Sequence edits in a minibinder designed against ChaB

The target is the cation transport regulator ChaB from Alphaproteobacteria.

Target sequence: MSDHQTTAWKTPDADIELFATGLYRARGASAKEMAMARARTYKEVGDREGHRVWRAVADRVDKAHKRAN

Starting binder: MPKLSPSVREVLERFANFVRVFRPDPYSYNDVRPYYDEEKDGLYIYVGDGKKFPLYFYISRELLLSDDDEEAELLYKRLKQIFVDVRVKALAQ

Backbone model:
Amino acid sequence: MSDHQTTAWKTPDADIELFATGLYRARGASAKEMAMARARTYKEVGDREGHRVWRAVADRVDKAHKRAN
Amino acid sequence: MPKLSPSVREVLERFANFVRVFRPDPYSYNDVRPYYDEEKDGLYIYVGDGKKFPLYFYISRELLLSDDDEEAELLYKRLKQIFVDVRVKALAQ
């Protein structure tokens, strides 16, 4: 069944989409590399949710870029 | 300072988590601090980033007391959009 967890915040997909949209509009082709750099930093500090989220941001901006080109 | 409606309280808690994940510097302290301004009769929310780009949000007393879940959700969306607009620029710095 589902896991019962008492603590961890999980960032909604809608929030990831919101930030990814803003980042892509501001940085275009550079957005993916910027998001991946952030994901690496969150991984280095041991923030698993931040790492997951910024990897997802990178994926979404990459897809948005490919659709626009 | 008036008591926050449950809907607004929940939205502000969600916003604090949003800020934590999307802050420009993962090493910075996650600093979301409300304070009530008696002269303006409303709540200011300070959002720090550990650097020089603080954000301040103003929420009127009327909205703080509203039990309208749709108004609270619109507030949440507005807070997130403003945060994104400012912090995306900070990533370029």

All structures and binding changes here are computed predictions rather than laboratory measurements.

With V21I, Y27K and F83Y, predicted binding stays put, and the starting design remains the current lead. Ile21 in the binder's first helix keeps valine's contacts and adds the target's Glu49 and Arg38, while Lys27 in the following loop gains a salt bridge to the target's Glu44. Tyr83 in the third helix makes no lasting contact. Losses elsewhere, including a hydrogen bond from the binder's Arg23 to the target's Tyr42, may offset the gains.

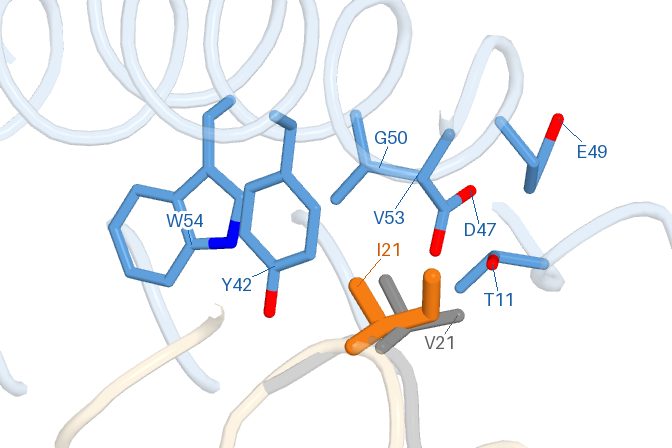
V21I is shown near Tyr42, Glu49, Val53 and Trp54, with the old side chain gray, the new one orange and target residues blue. Each close-up shows one of several predicted models, with close polar atoms joined by dashes; the description keeps to bonds found in a majority of the models.

Carrying R23M, the variant is expected to bind more weakly than the current lead and is dropped. Arg23 lies in the loop after the binder's first helix and makes backbone hydrogen bonds with the target's Arg38 and Tyr42. Methionine only grazes both, suggesting that the side chain influences how this loop sits.

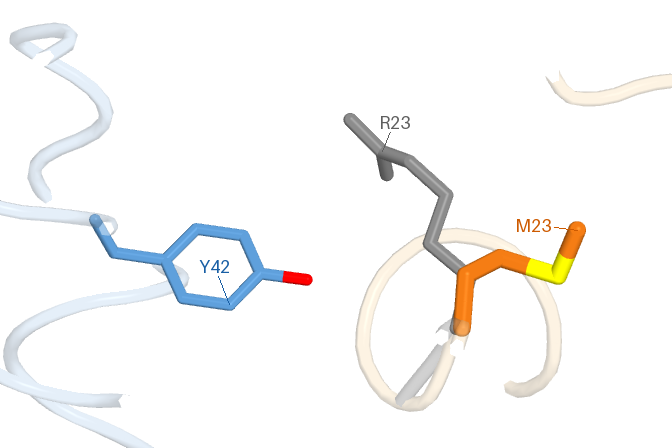
R23M is shown beside the target's Tyr42.

According to the model, F18M, F83T and V88S together leave binding essentially unaffected and are not kept. Met18 in the binder's first helix trades the target's Asp15 for Phe19, and Thr83 has no stable partner. In the third helix, Val88 covers the target's Phe19, Gly22 and Leu23, whereas the smaller serine reaches only Gly22. Shifted contacts around the binder's Val21 may compensate.

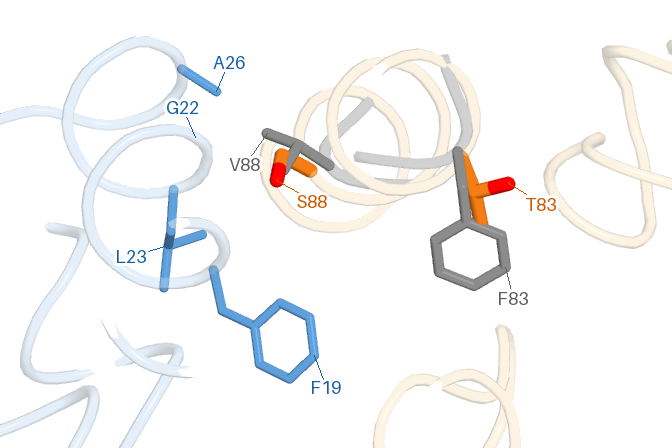
V88S and F83T are shown with the target's Phe19, Gly22, Leu23 and Ala26.

If the binder is edited by N17Q, it is predicted to bind about as strongly, so the current lead stands. Both amides rest against the target's Trp9 from the first helix, and the extra methylene finds no new partner.

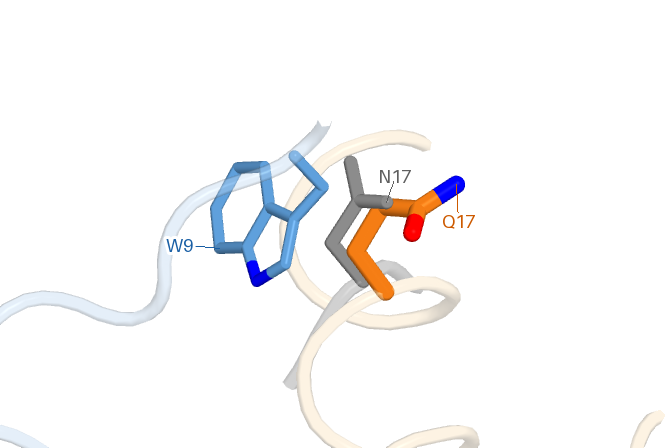
N17Q is shown beside the target's Trp9.

For F18E, the predicted outcome is a gain of affinity, and this variant becomes the current lead. Phenylalanine lies against the target's Asp15, whereas glutamate contacts Trp9. The contacts explain the gain poorly: Glu18 brings a like charge close to Asp15, and the binder's Tyr76 loses its hydrogen bond to that residue. Small adjustments, such as the binder's Pro26 meeting the target's Arg38, may contribute.

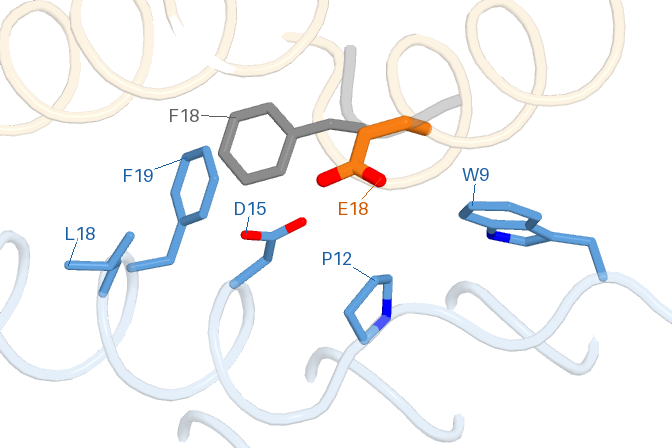
F18E is shown with the target's Trp9, Asp15, Leu18 and Phe19.

With P24L and K80L, predicted binding goes up, and both edits are carried forward. Leu24 in the binder's loop preserves proline's backbone hydrogen bond with the target's Arg38. Leu80 in the third helix gives up lysine's salt bridge to the target's Asp15, which is evidently dispensable here. Along that helix, Phe83 and Ala92 gain contact with the target's Phe19 and Arg27, respectively. The helix may sit better, but neither edit can be credited alone.

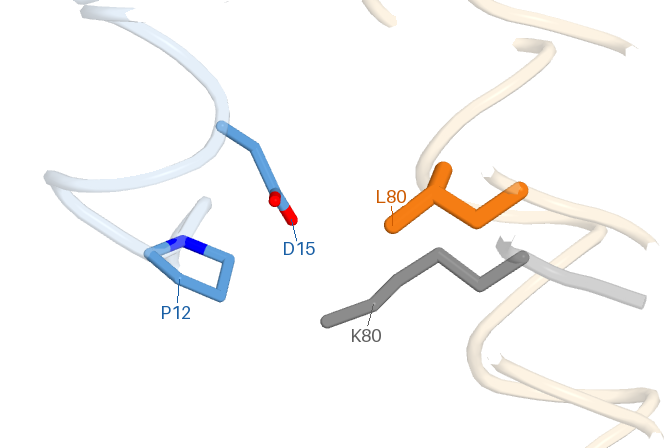
K80L is shown with the target's Pro12 and Asp15.

Carrying V88M, the variant is expected to bind far more weakly than the current lead and is discarded. Methionine meets the same target residues as valine (Phe19, Gly22 and Leu23), but the binder's Leu91 loses the target's Phe19, and Ala92 loses the target's Arg27. Since glycine lets a helix approach closely, the longer side chain may prop the end of the binder's third helix away.

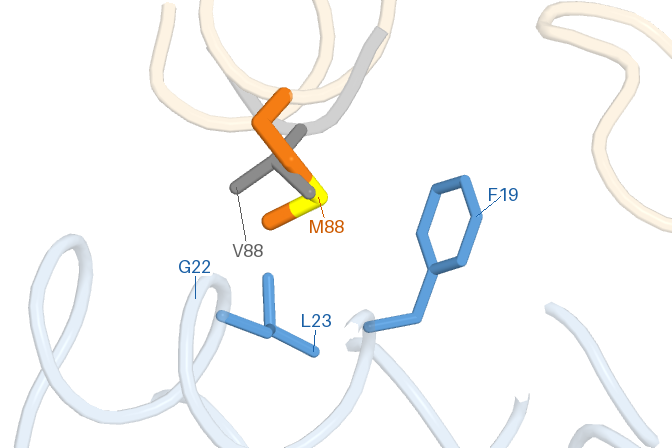
V88M is shown against the target's Phe19, Gly22 and Leu23.

According to the model, R20Y with Q81K greatly decreases binding, and the pair is dropped. In the current lead, Arg20 in the first helix forms a salt bridge with the target's Asp47 and a backbone hydrogen bond with Tyr42, while Gln81 has no regular partner. The variant cannot be placed reliably on the target. Losing the charge pair is a plausible cause, although Lys81 may contribute.

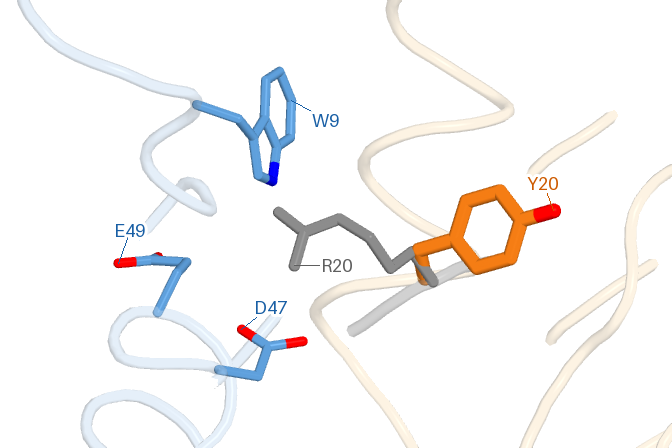
R20Y is shown near the target's Trp9, Asp47 and Glu49, with the variant laid onto the earlier design's pose.

If the binder is edited by V21I alone, it is predicted to bind about as strongly, and valine stays. Isoleucine retains the backbone hydrogen bonds with the target's Tyr42 and Trp54 and the contact with Val53, and also reaches Trp9 and Glu49. The site appears to accept another methyl group without rewarding it.

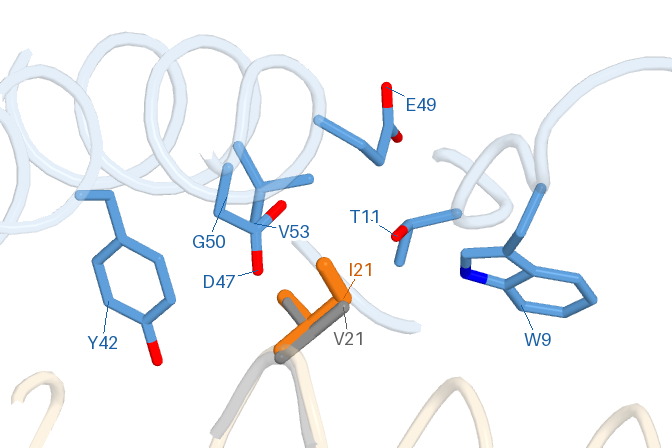
V21I is shown among the target's Trp9, Tyr42, Glu49 and Val53.

For R20Y with V21R, the predicted outcome is a loss of affinity, so the current lead is unchanged. Tyr20 only brushes the target's Asp47 and lacks the backbone bond to Tyr42. Arg21 takes over the Asp47 salt bridge and hydrogen-bonds to the target's Thr11, but loses valine's bond with Trp54. Both variants containing Tyr20 fare poorly, which casts suspicion on it without isolating it.

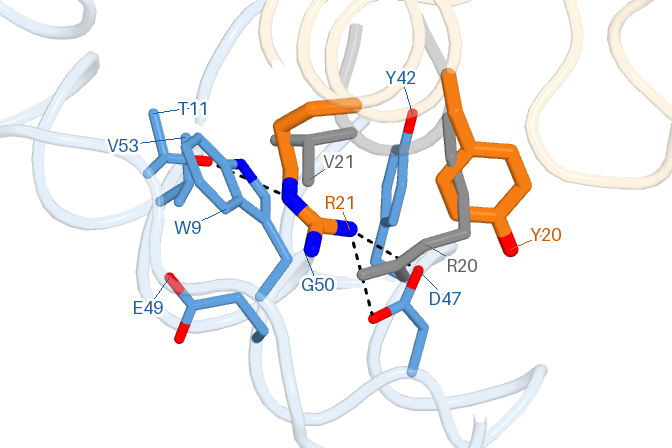
V21R and R20Y are shown with the target's Thr11, Tyr42, Asp47 and Glu49.

With V21Y, L80Y and R87Y, predicted binding goes down sharply, and none is kept. The original binder residues all face the target: Val21 at Tyr42, Val53 and Trp54, Leu80 lightly at Asp15, and Arg87 at Phe19. The variant's placement is too uncertain to assign contacts. The bulky rings may crowd the interface, but their effects cannot be separated.

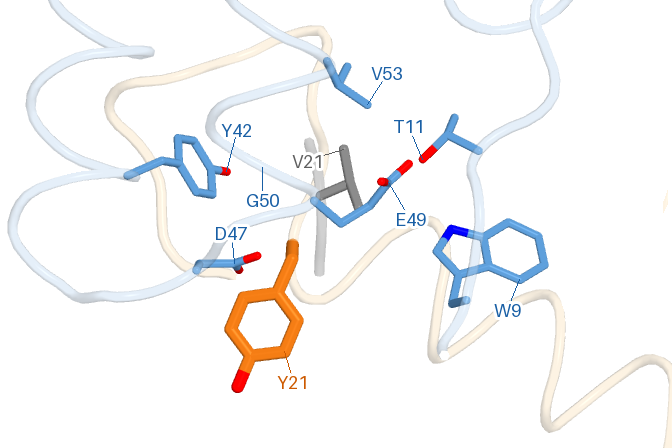
V21Y is shown near the target's Tyr42, Asp47 and Val53, with the variant laid onto the earlier design's pose.

Carrying E18F, V21R and G48K, the variant is expected to bind more strongly and becomes the current lead. Restored Phe18 lies against the target's Thr11 and Asp15, removing the like-charge pairing, and the binder's Tyr76 regains its hydrogen bond to Asp15. Arg21 keeps valine's backbone bonds, extends along the target's Glu49, Gly50 and Val53, and takes the Asp47 salt bridge from Arg20. Lys48, in a binder loop, has no consistent target contact. A long cationic side chain plausibly suits this acidic patch, although the gain belongs to the combination.

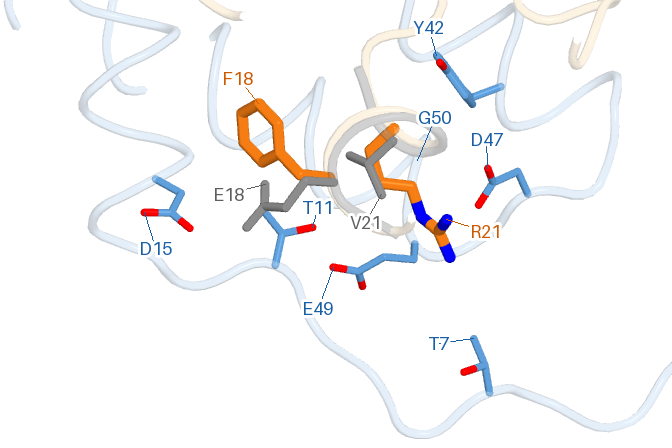
V21R and E18F are shown with the target's Thr11, Asp15, Asp47 and Glu49.

According to the model, S7E with R23Q greatly decreases binding, and both are dropped. Position 7 in the binder's first helix makes no lasting contact before or after. Gln23 keeps the backbone hydrogen bond with the target's Arg38 but not with Tyr42, and the binder's Arg20 and Arg21 lose theirs with Tyr42 as well. Together with R23M, this suggests that Arg23 helps seat the segment.

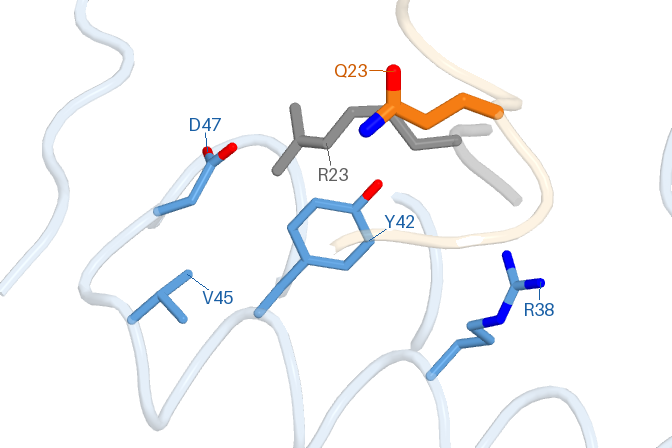
R23Q is shown with the target's Arg38, Tyr42, Val45 and Asp47.

If the binder is edited by P26Q and V88A, it is predicted to bind much less strongly, so neither edit is retained. Pro26 in the loop rests on the target's Arg38, Thr41 and Tyr42, and glutamine exchanges Arg38 for Val45. Ala88 keeps only the target's Leu23. The binder's Arg20 and Arg21 again lose their bonds with Tyr42. Since a variant with the small Ser88 was tolerated earlier, losing proline's rigidity may matter more, although neither edit is isolated.

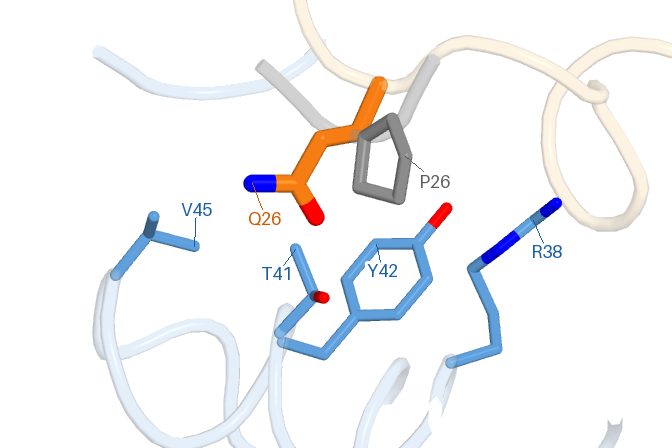
P26Q is shown with the target's Arg38, Thr41, Tyr42 and Val45.

For R87I, the predicted outcome is a loss of affinity, and arginine stays. Either side chain contacts the target's Phe19 from the third helix, so the local contacts do not explain the loss. A branched side chain may shift the binder, as its Arg21 loses close packing with the target's Asp47 and Val53, and Val84 loses the target's Leu18.

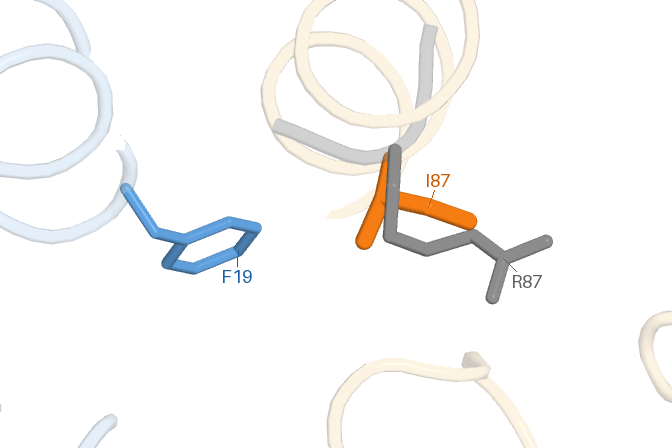
R87I is shown beside the target's Phe19.

With L80F and L91N, predicted binding goes down steeply, and the pair is discarded. In the current lead, Leu80 lies against the target's Asp15 and Leu18, and Leu91 nestles among Phe19, Met34, Arg38 and Trp54. No dependable arrangement emerges for the variant. A polar amide should suit that largely nonpolar pocket poorly, although the bulk of Phe80 may also interfere.

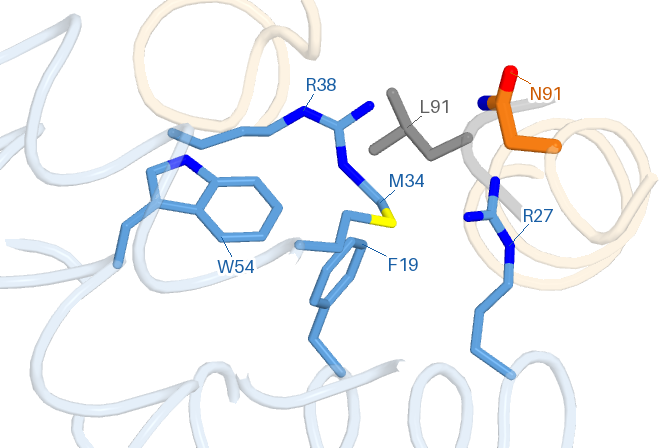
L91N is shown with the target's Phe19, Met34, Arg38 and Trp54.

Carrying N17V and R23F, the variant is expected to bind more weakly than the current lead and is not kept. Val17 still touches the target's Trp9, and Phe23 retains the backbone hydrogen bonds with Arg38 and Tyr42. The binder's Pro26 shifts from the target's Arg38 to Val45. These modest changes explain little, but they suggest that the backbone bonds alone may not account for arginine's value at position 23.

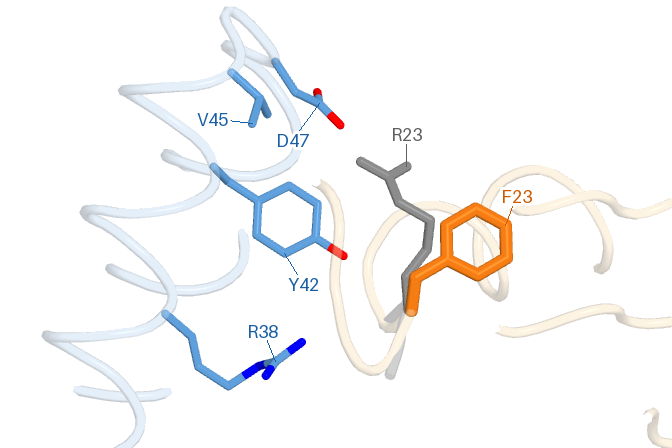
R23F is shown with the target's Arg38, Tyr42, Val45 and Asp47.

According to the model, Y76I with V84I decreases binding, and the current lead stands. Both lie in the binder's third helix. Ile76 cannot supply tyrosine's hydrogen bond to the target's Asp15 and falls out of contact, while Ile84 meets the target's Leu18 and Phe19 as valine does. The binder's Arg20 and Arg21 also lose their bonds with Tyr42. Losing the tyrosine or enlarging position 84 could each disturb the fit.

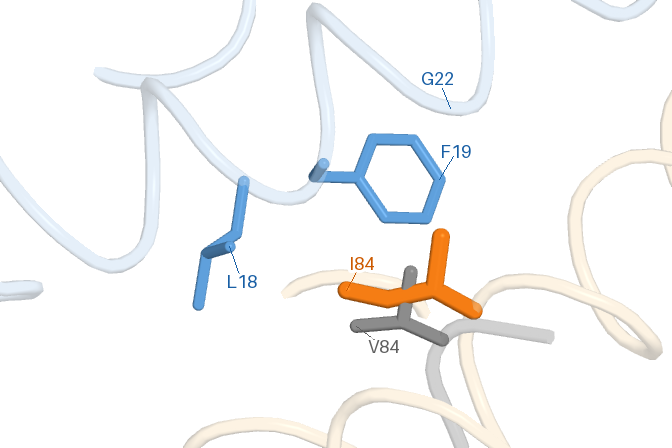
V84I is shown with the target's Leu18, Phe19 and Gly22.

The best design overall is the variant made with E18F, V21R and G48K. It differs from the start by V21R, P24L, G48K and K80L, with position 18 back at phenylalanine. Its interface is modelled confidently, and its predicted binding is far stronger than that of the starting design.

Final binder: MPKLSPSVREVLERFANFVRRFRLDPYSYNDVRPYYDEEKDGLYIYVKDGKKFPLYFYISRELLLSDDDEEAELLYKRLLQIFVDVRVKALAQ

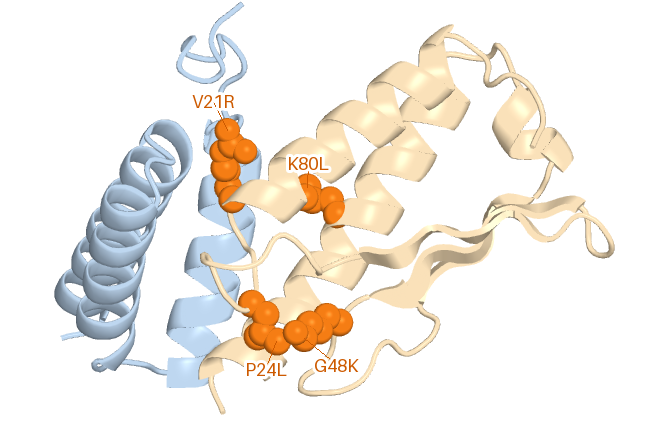
The final complex is shown with the target pale blue, the binder pale orange and side chains that differ from the start as orange spheres.

The predictions favor a binder whose positions 20 to 24 hold backbone hydrogen bonds with the target's Arg38, Tyr42 and Trp54. They favor arginine at binder positions 20, 21 and 23, with a salt bridge to the target's Asp47. The binder's aromatic Phe22 covers the target's Phe19, Val53 and Trp54, while its rigid Pro26 and Tyr27 lie along the helix bearing Thr41 and Tyr42.

On the binder's third helix, the predictions favor moderately sized nonpolar side chains at Leu80, Val84, Val88 and Leu91, facing the target surface around Leu18, Phe19 and Leu23. They also favor Arg87 beside the target's Phe19 and a hydrogen-bonding Tyr76 at Asp15. Binder positions 17 and 18 appear more flexible in their requirements. The clearest changes to avoid are a long side chain at position 88 and replacement of Arg23 or Arg87. On evidence from combined edits only, the predictions also disfavor aromatic rings at positions 20, 21 and 80, a polar residue at 91, and loss of Pro26 or Tyr76.